# Mutations at the interface of a nanobody and a BolA family protein

The target is a BolA family transcriptional regulator from Haloferacales: MDVSEIESLIEDGIEDAEATVSRPRSYDKNYEDSHFAAVVVSPAFDGKSLVQQHQLVYDSLGEKMTNEVHALEIKTYTPEEYAELEE

The starting binder is a 120-residue nanobody: QVQLQESGGGLVQAGGSLRLSCAASGSIAIILIMGWYRQAPGKQRELVAHSILGDTTNYADSVKGRFTISRDNAKNTVYLQMNSLKPEDTAVYYCNADVLTRRGTQEEYWGQGTQVTVSS

Folding the sequences together gives this model.
Amino acid sequence: MDVSEIESLIEDGIEDAEATVSRPRSYDKNYEDSHFAAVVVSPAFDGKSLVQQHQLVYDSLGEKMTNEVHALEIKTYTPEEYAELEE
Amino acid sequence: QVQLQESGGGLVQAGGSLRLSCAASGSIAIILIMGWYRQAPGKQRELVAHSILGDTTNYADSVKGRFTISRDNAKNTVYLQMNSLKPEDTAVYYCNADVLTRRGTQEEYWGQGTQVTVSS
Repeated sequence: MDVSEIESLIEDGIEDAEATVSRPRSYDKNYEDSHFAAVVVSPAFDGKSLVQQHQLVYDSLGEKMTNEVHALEIKTYTPEEYAELEE
Repeated sequence: QVQLQESGGGLVQAGGSLRLSCAASGSIAIILIMGWYRQAPGKQRELVAHSILGDTTNYADSVKGRFTISRDNAKNTVYLQMNSLKPEDTAVYYCNADVLTRRGTQEEYWGQGTQVTVSS
């Protein structure tokens, strides 16, 4: 899967979400190309536990989560939390 | 800005052990790769070990079975347990990280290095 496909699935599956997806930089011929990291910002996370927030992200990927994505590490924020992030 | 701070280097006799630590701080969302390179005098910097997303590890052939990398995601810290040290392990060890920042940019960072010296 391409990072933009993952971003689109998350943004389509979660209300008013912005997703930034990255993969580890290639450095070796043996590196696997199915590990991803995602930062997801959405008002839909407000009032939910971390587990619930992450489950929304996994649900948006559906069957692709088990078939095409081997590992996905997630950080979730509400827009208010994200706007308050500083150094 | 993300900073990497190494610790744990020093002088040790051949056959001994050291444990290196590298703590990452700053504007970090997710660390995608965290690991160690080393550079001996007059040689090119070489990979020692990487931890990718916390569940995949890679080691240089020269250190397999002797070195173990581990990662504490809650502390944004990587460790290198170095056992059965040999004089050829003498080098400056550099922490390296591939980071997704909180601003949504993917950036590479290096520590300043910590000296490991193995005496025969």

Residues are numbered sequentially along each chain, not by an antibody scheme. All structures and outcomes are computed, so every effect on binding is a prediction rather than a measurement.

The site has two parts. Target strands carrying Ser22, His35 to Val39 and Glu73 to Lys75 offer a packing surface to the binder's Ile30 and Leu32 (CDR1), Leu53 (CDR2) and Leu100 (CDR3). Beside them, a target loop bearing Arg23, Pro24, Arg25 and Tyr27 meets the binder's Ile33, His50, Ile52, Asp98 and Gln106. Each mutant is compared with the reference, the best design so far, which is initially the starting nanobody.

1. L32Y scores far below the reference. The CDR1 leucine fits against target Ser22, Arg23, Pro24 and Ala37, where strands and loop meet. The mutant cannot be placed reliably on the target, perhaps because an aromatic ring is too bulky for this junction.

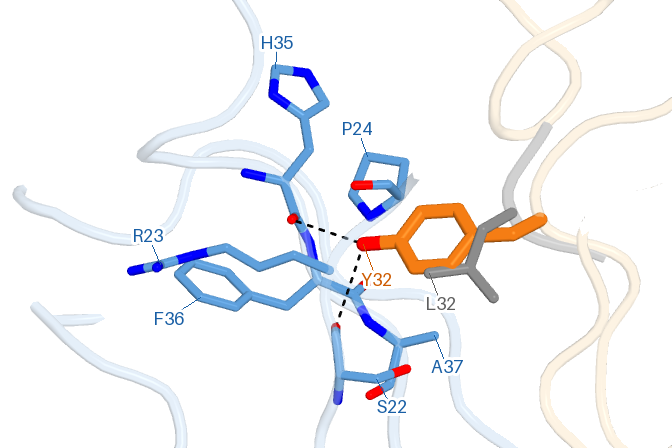
L32Y near target Ser22, Pro24 and Ala37, with the old side chain gray, the new one orange and target residues blue. The close-ups each come from a single predicted structure, whose polar contacts are dashed; the description keeps to bonds found in a majority of the models.

2. Q106W also falls far below the reference. In CDR3, Gln106 hydrogen-bonds to the backbone of target Arg23 and, through its own backbone, to Arg25. Tryptophan yields no dependable complex, suggesting that its large ring cannot replace a slender amide along this loop.

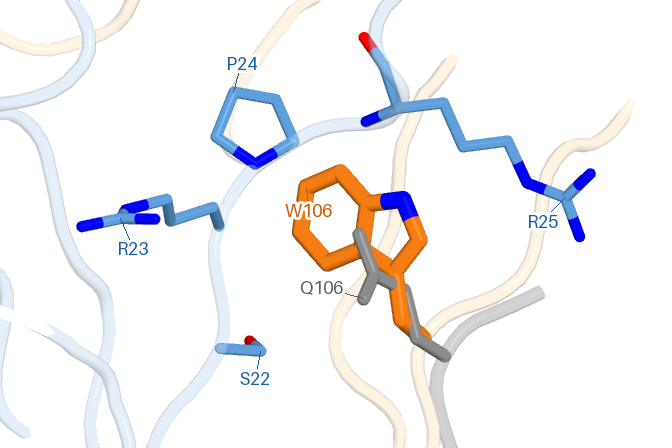
Q106W beside target residues Ser22 to Arg25.

3. L100I scores far below the reference. Binder Leu100 rests on target Ser22, Ala37 and Val39, whereas its isomer leaves the binding mode uncertain. Hydrophobicity hardly changes, so branching closer to the backbone is the likely problem.

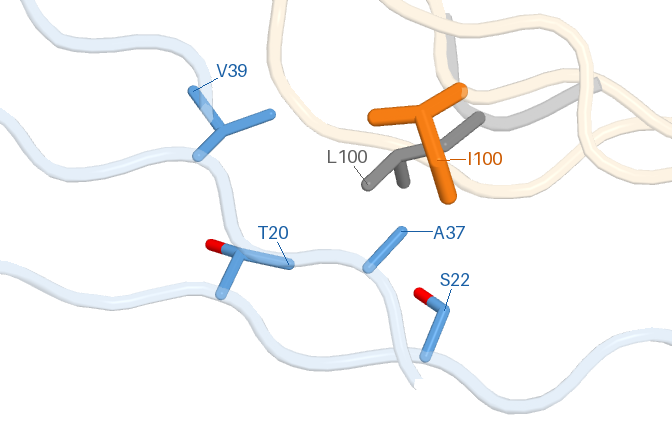
L100I with target Ser22, Ala37 and Val39.

4. I30R/L53W/R103L lands far below the reference. Binder Ile30 covers target Ala37 and Glu73 to Lys75, Leu53 meets target Pro24, His35 and Phe36, and Arg103 only grazes the target. Charge at 30 or bulk at 53 could spoil the packing, but there is no reliable structure and no mutation is isolated.

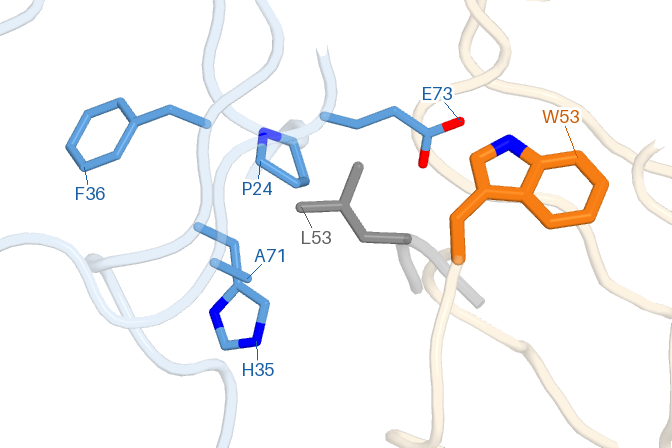
L53W overlaid on the reference pose, near target Pro24, His35 and Phe36.

5. With L32K/I52R/N58D, the score is far below the reference. Charges replace binder Leu32 and Ile52, both in contact with target Pro24, while binder Asn58 has no lasting contact to lose. No convincing complex forms, plausibly because burying charged groups is costly.

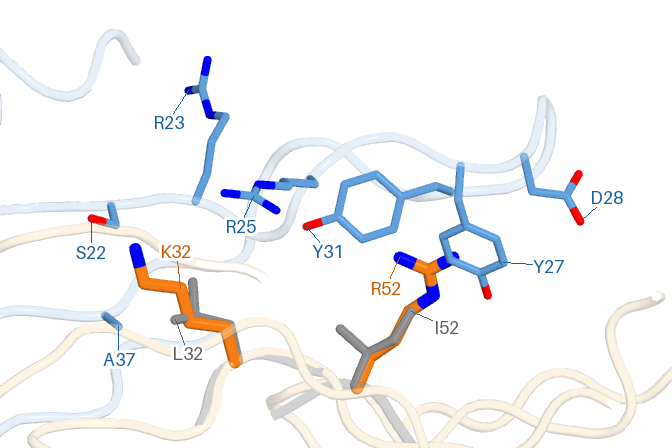
L32K/I52R overlaid on the reference pose, near target Ser22, Tyr27 and Tyr31.

6. L32S scores far below the reference. Small, polar serine probably cannot fill leucine's place against target Pro24 and Ala37, and the nanobody finds no settled position. Taken with L32Y, this points to a need for a nonpolar side chain of intermediate size.

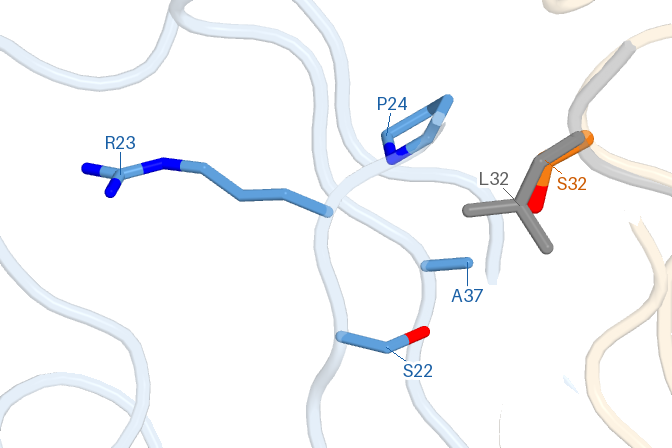
L32S with target Ser22, Pro24 and Ala37.

7. D98Y drops far below the reference. Asp98 of CDR3 forms a salt bridge with target Arg25 and hydrogen-bonds to its backbone. The mutant's placement is unresolved, but exchanging that complementary charge for a bulky neutral ring is a likely cause.

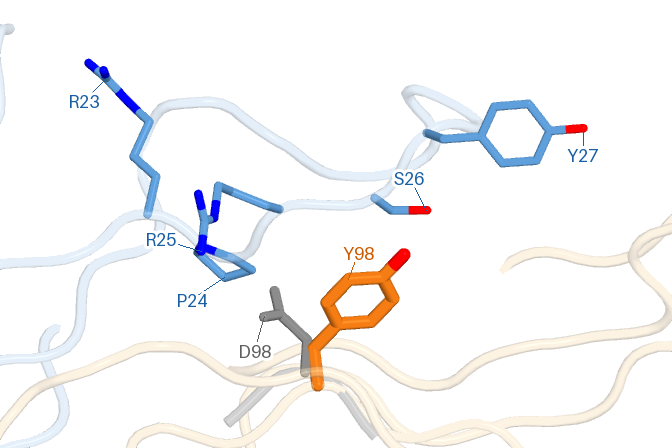
D98Y beside target Pro24, Arg25 and Tyr27.

8. I30L/I52L/L53R scores far below the reference. It reshapes the side chains that meet target Ala37 and Tyr31, and puts a charge where binder Leu53 lies against target His35 and Phe36. No trustworthy model results, and the loss cannot be divided among the mutations.

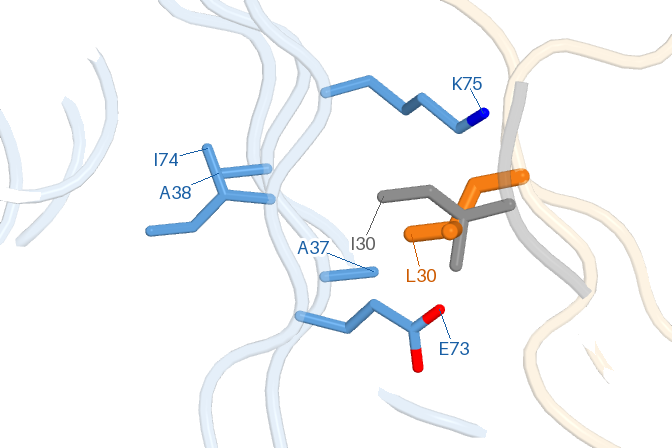
I30L overlaid on the reference pose, near target Ala37 and Glu73 to Lys75.

9. L32D/H50G/L53Y comes out far below the reference. It places a carboxylate at a nonpolar contact, removes the histidine ring lying on target Tyr27 and enlarges binder residue 53. Any of these could explain why the complex is poorly defined.

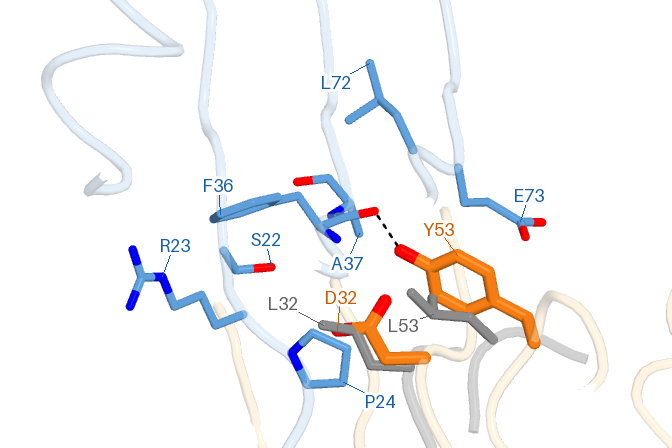
L32D/L53Y with target Pro24, Phe36 and Ala37.

10. S27R/I33D/G104L scores above the reference and replaces it, so all three mutations carry forward. Binder Ser27 has no stable contact, but Arg27 hydrogen-bonds to the backbone of target Leu85, Glu86 and Glu87. Binder Asp33 trades isoleucine's packing on target Pro24 and Tyr27 for a salt bridge to Arg25 and a hydrogen bond to Tyr27. In CDR3, Leu104 covers target Thr20, Val39 and Tyr82, a patch that glycine hardly reaches. The binder's His50, Asn96 and Glu108 also gain polar contacts with the target loop, although Leu32, Asp98 and Leu100 give up some interactions. Both charge complementarity and new packing may contribute, in unknown shares.

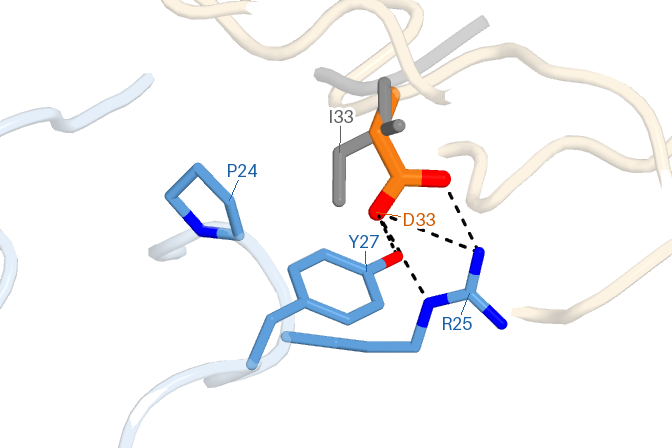
I33D with target Pro24, Arg25 and Tyr27.

11. L32P scores far below the new reference. Leucine here still touches target Ser22 and Pro24, while proline gives no credible arrangement. Its shorter reach and constrained backbone probably suit this junction poorly.

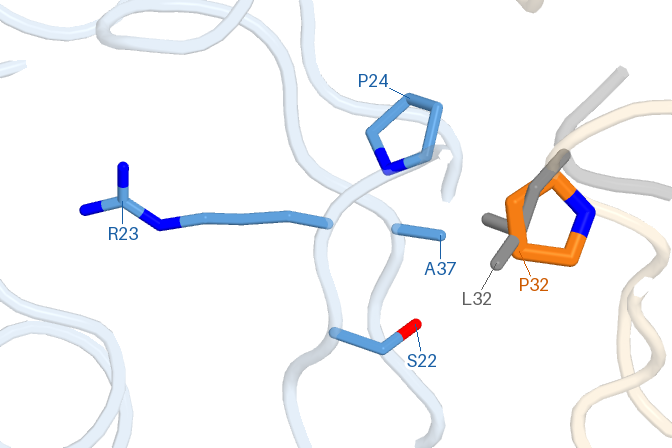
L32P near target Ser22, Pro24 and Ala37.

12. L53F/L100M/L104N scores below the reference. Binder Phe53 keeps leucine's partners, but Met100 moves from target Val39 to Thr20, and binder Asn104 hydrogen-bonds to Thr20 while leaving Val39 and Tyr82. Thinner hydrophobic cover from CDR3 may be responsible, even though binder Ala29 now reaches target Val39.

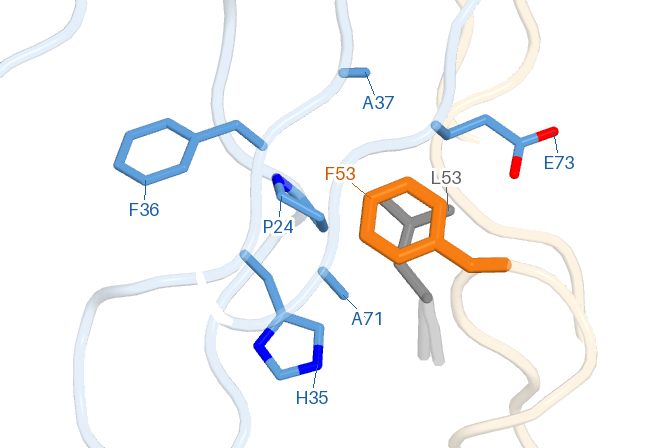
L53F with target His35, Phe36 and Glu73.

13. I52P/R102G/E108Q falls below the reference. Binder Pro52 meets target Tyr31 instead of Pro24 and Tyr27, and Gln108 offers target Arg25 a hydrogen bond in place of a salt bridge. Binder Gly102 keeps its backbone hydrogen bond to target Tyr82, which needs no side chain. A looser hold on the target loop is one possible reading.

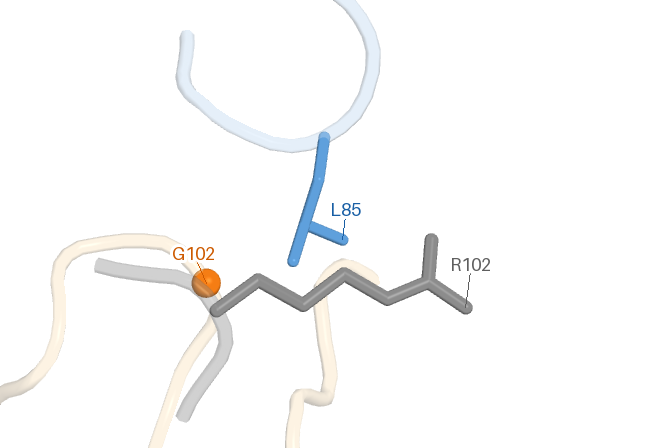
R102G beside target Leu85.

14. D33Y/A97D/Q106E scores far below the reference. It removes the salt bridge from binder Asp33 to target Arg25, adds an acid at a position that only brushes Arg25, and replaces the amide bonded to the target's Arg23 backbone. With no secure model, the new acids can only be said not to rescue the combination.

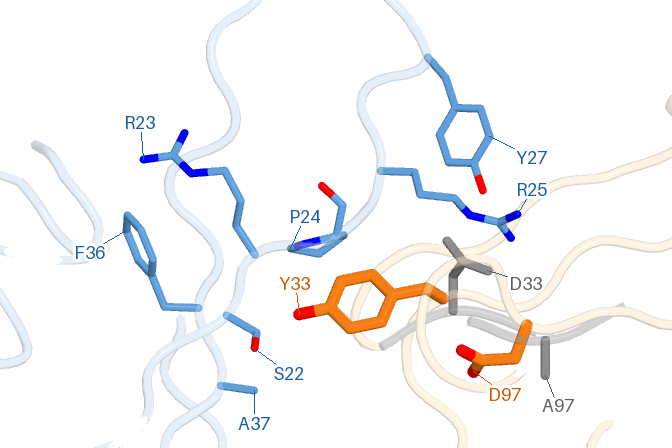
D33Y/A97D overlaid on the reference pose, near target Pro24, Arg25 and Tyr27.

15. G54V scores about level with the reference and is not retained. The CDR2 glycine makes no consistent contact, and valine only skims target Glu73. The added side chain seems to bury too little surface to matter.

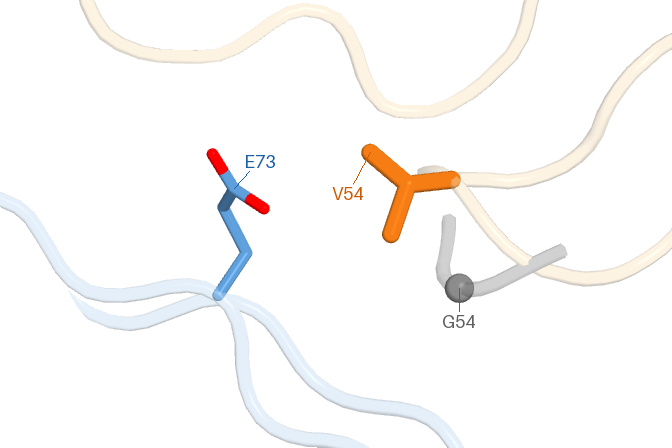
G54V near target Glu73, with the reference binder overlaid on the mutant pose.

16. H50F/L104Q/E108W ends far below the reference. The nanobody shifts: its Phe50 leaves target Tyr27 for Ser26, its Gln104 keeps target Thr20 but loses Val39 and Tyr82, and its Trp108 lies against target Arg25 without a salt bridge. Binder Asp33 and Asn96 also lose their bonds to Arg25, suggesting that aromatic packing is a poor substitute for this polar network.

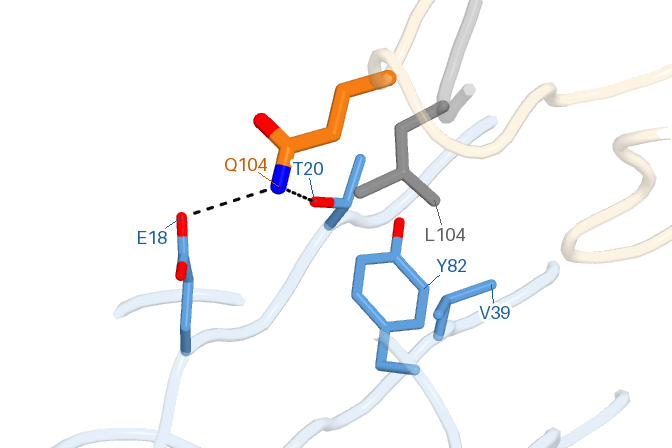
L104Q with target Thr20, Val39 and Tyr82.

17. I52L scores above the reference and is carried forward. Isoleucine contacts target Pro24 and Tyr27, whereas leucine lies against Tyr27 and Tyr31. Neighboring binder Leu53 leaves target Pro24 but gains a backbone hydrogen bond to Tyr31, and binder Leu32 regains target Ala37. Moving the branch outward seems to seat CDR2 better against the tyrosines. The same mutation is present in mutant 8, where its companions or the earlier background presumably mask the benefit.

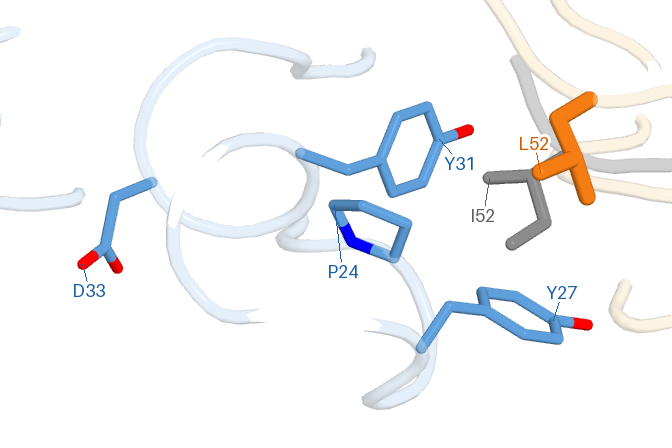
I52L with target Pro24, Tyr27 and Tyr31.

18. Q106R scores far below the updated reference. Arginine keeps the hydrogen bond to the target's Arg23 backbone, so that contact does not explain the drop. Elsewhere, binder Ile30 loses target Ile74, Leu32 loses target Ala37, and Asp33 loses its hydrogen bond to target Tyr27. Like tryptophan, the larger residue may disturb the overall fit.

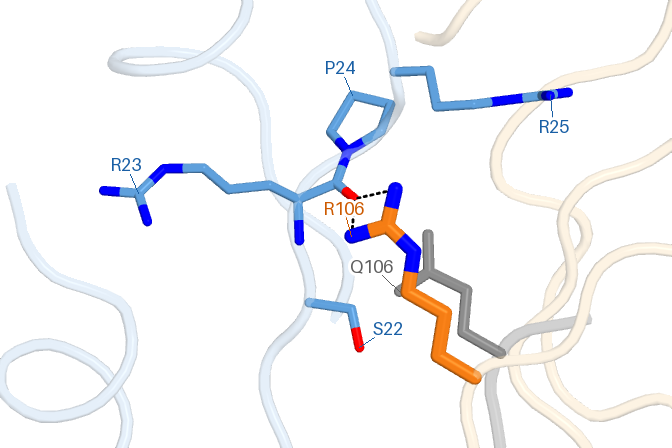
Q106R beside target Arg23 and Arg25.

19. L53M scores far below the reference. Methionine retains target His35, Phe36 and Glu73 and adds Pro24 and Ala37, but the backbone hydrogen bond to Tyr31 disappears. Binder Ile30 loses target Ala38 and Ile74, and Leu32 loses target Ala37, so the longer chain may gain its contacts at its neighbors' expense.

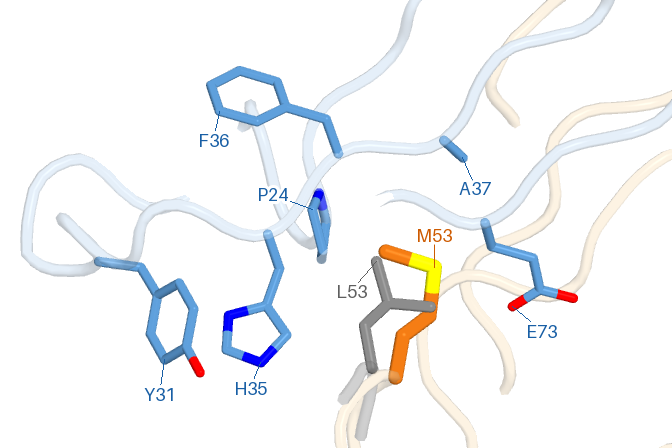
L53M with target Tyr31, His35, Phe36 and Ala37.

The best design overall is mutant 17, carrying S27R/I33D/I52L/G104L. It scores far above the starting nanobody, and its interface is predicted with moderate confidence.

Its sequence is: QVQLQESGGGLVQAGGSLRLSCAASGRIAIILDMGWYRQAPGKQRELVAHSLLGDTTNYADSVKGRFTISRDNAKNTVYLQMNSLKPEDTAVYYCNADVLTRRLTQEEYWGQGTQVTVSS

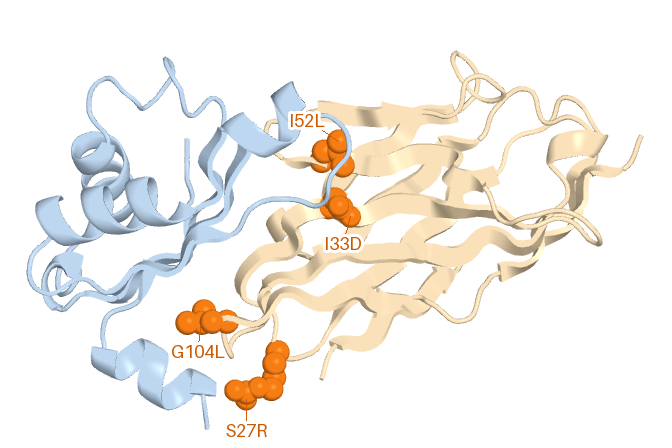
The final complex, with the target pale blue, the binder pale orange and side chains that differ from the start as orange spheres.

Over the target's strands, the predictions favor closely fitted aliphatic side chains: isoleucine at binder position 30 and leucine at 32, 53, 100 and 104. Leucine is also preferred at 52, against target Tyr27 and Tyr31. Single mutations support the choices at 32, 52, 53 and 100, while the evidence at 30 and 104 comes only from combinations.

At the target loop, they favor polar partners. Binder Asp33, Asp98, Glu108 and Asn96 surround target Arg25, binder His50 and Asp33 hold target Tyr27, and binder Gln106 bonds to the target's Arg23 backbone. Of these, only 98 and 106 are tested alone. Farther out, binder Arg27 and the backbone of residue 102 reach the target's C-terminal helix.

The predictions argue against replacing the acids around target Arg25, enlarging binder residue 106, or putting polar or aromatic groups at 32. Even conservative exchanges need individual checking, since isoleucine at 100 and methionine at 53 each sharply weaken predicted binding.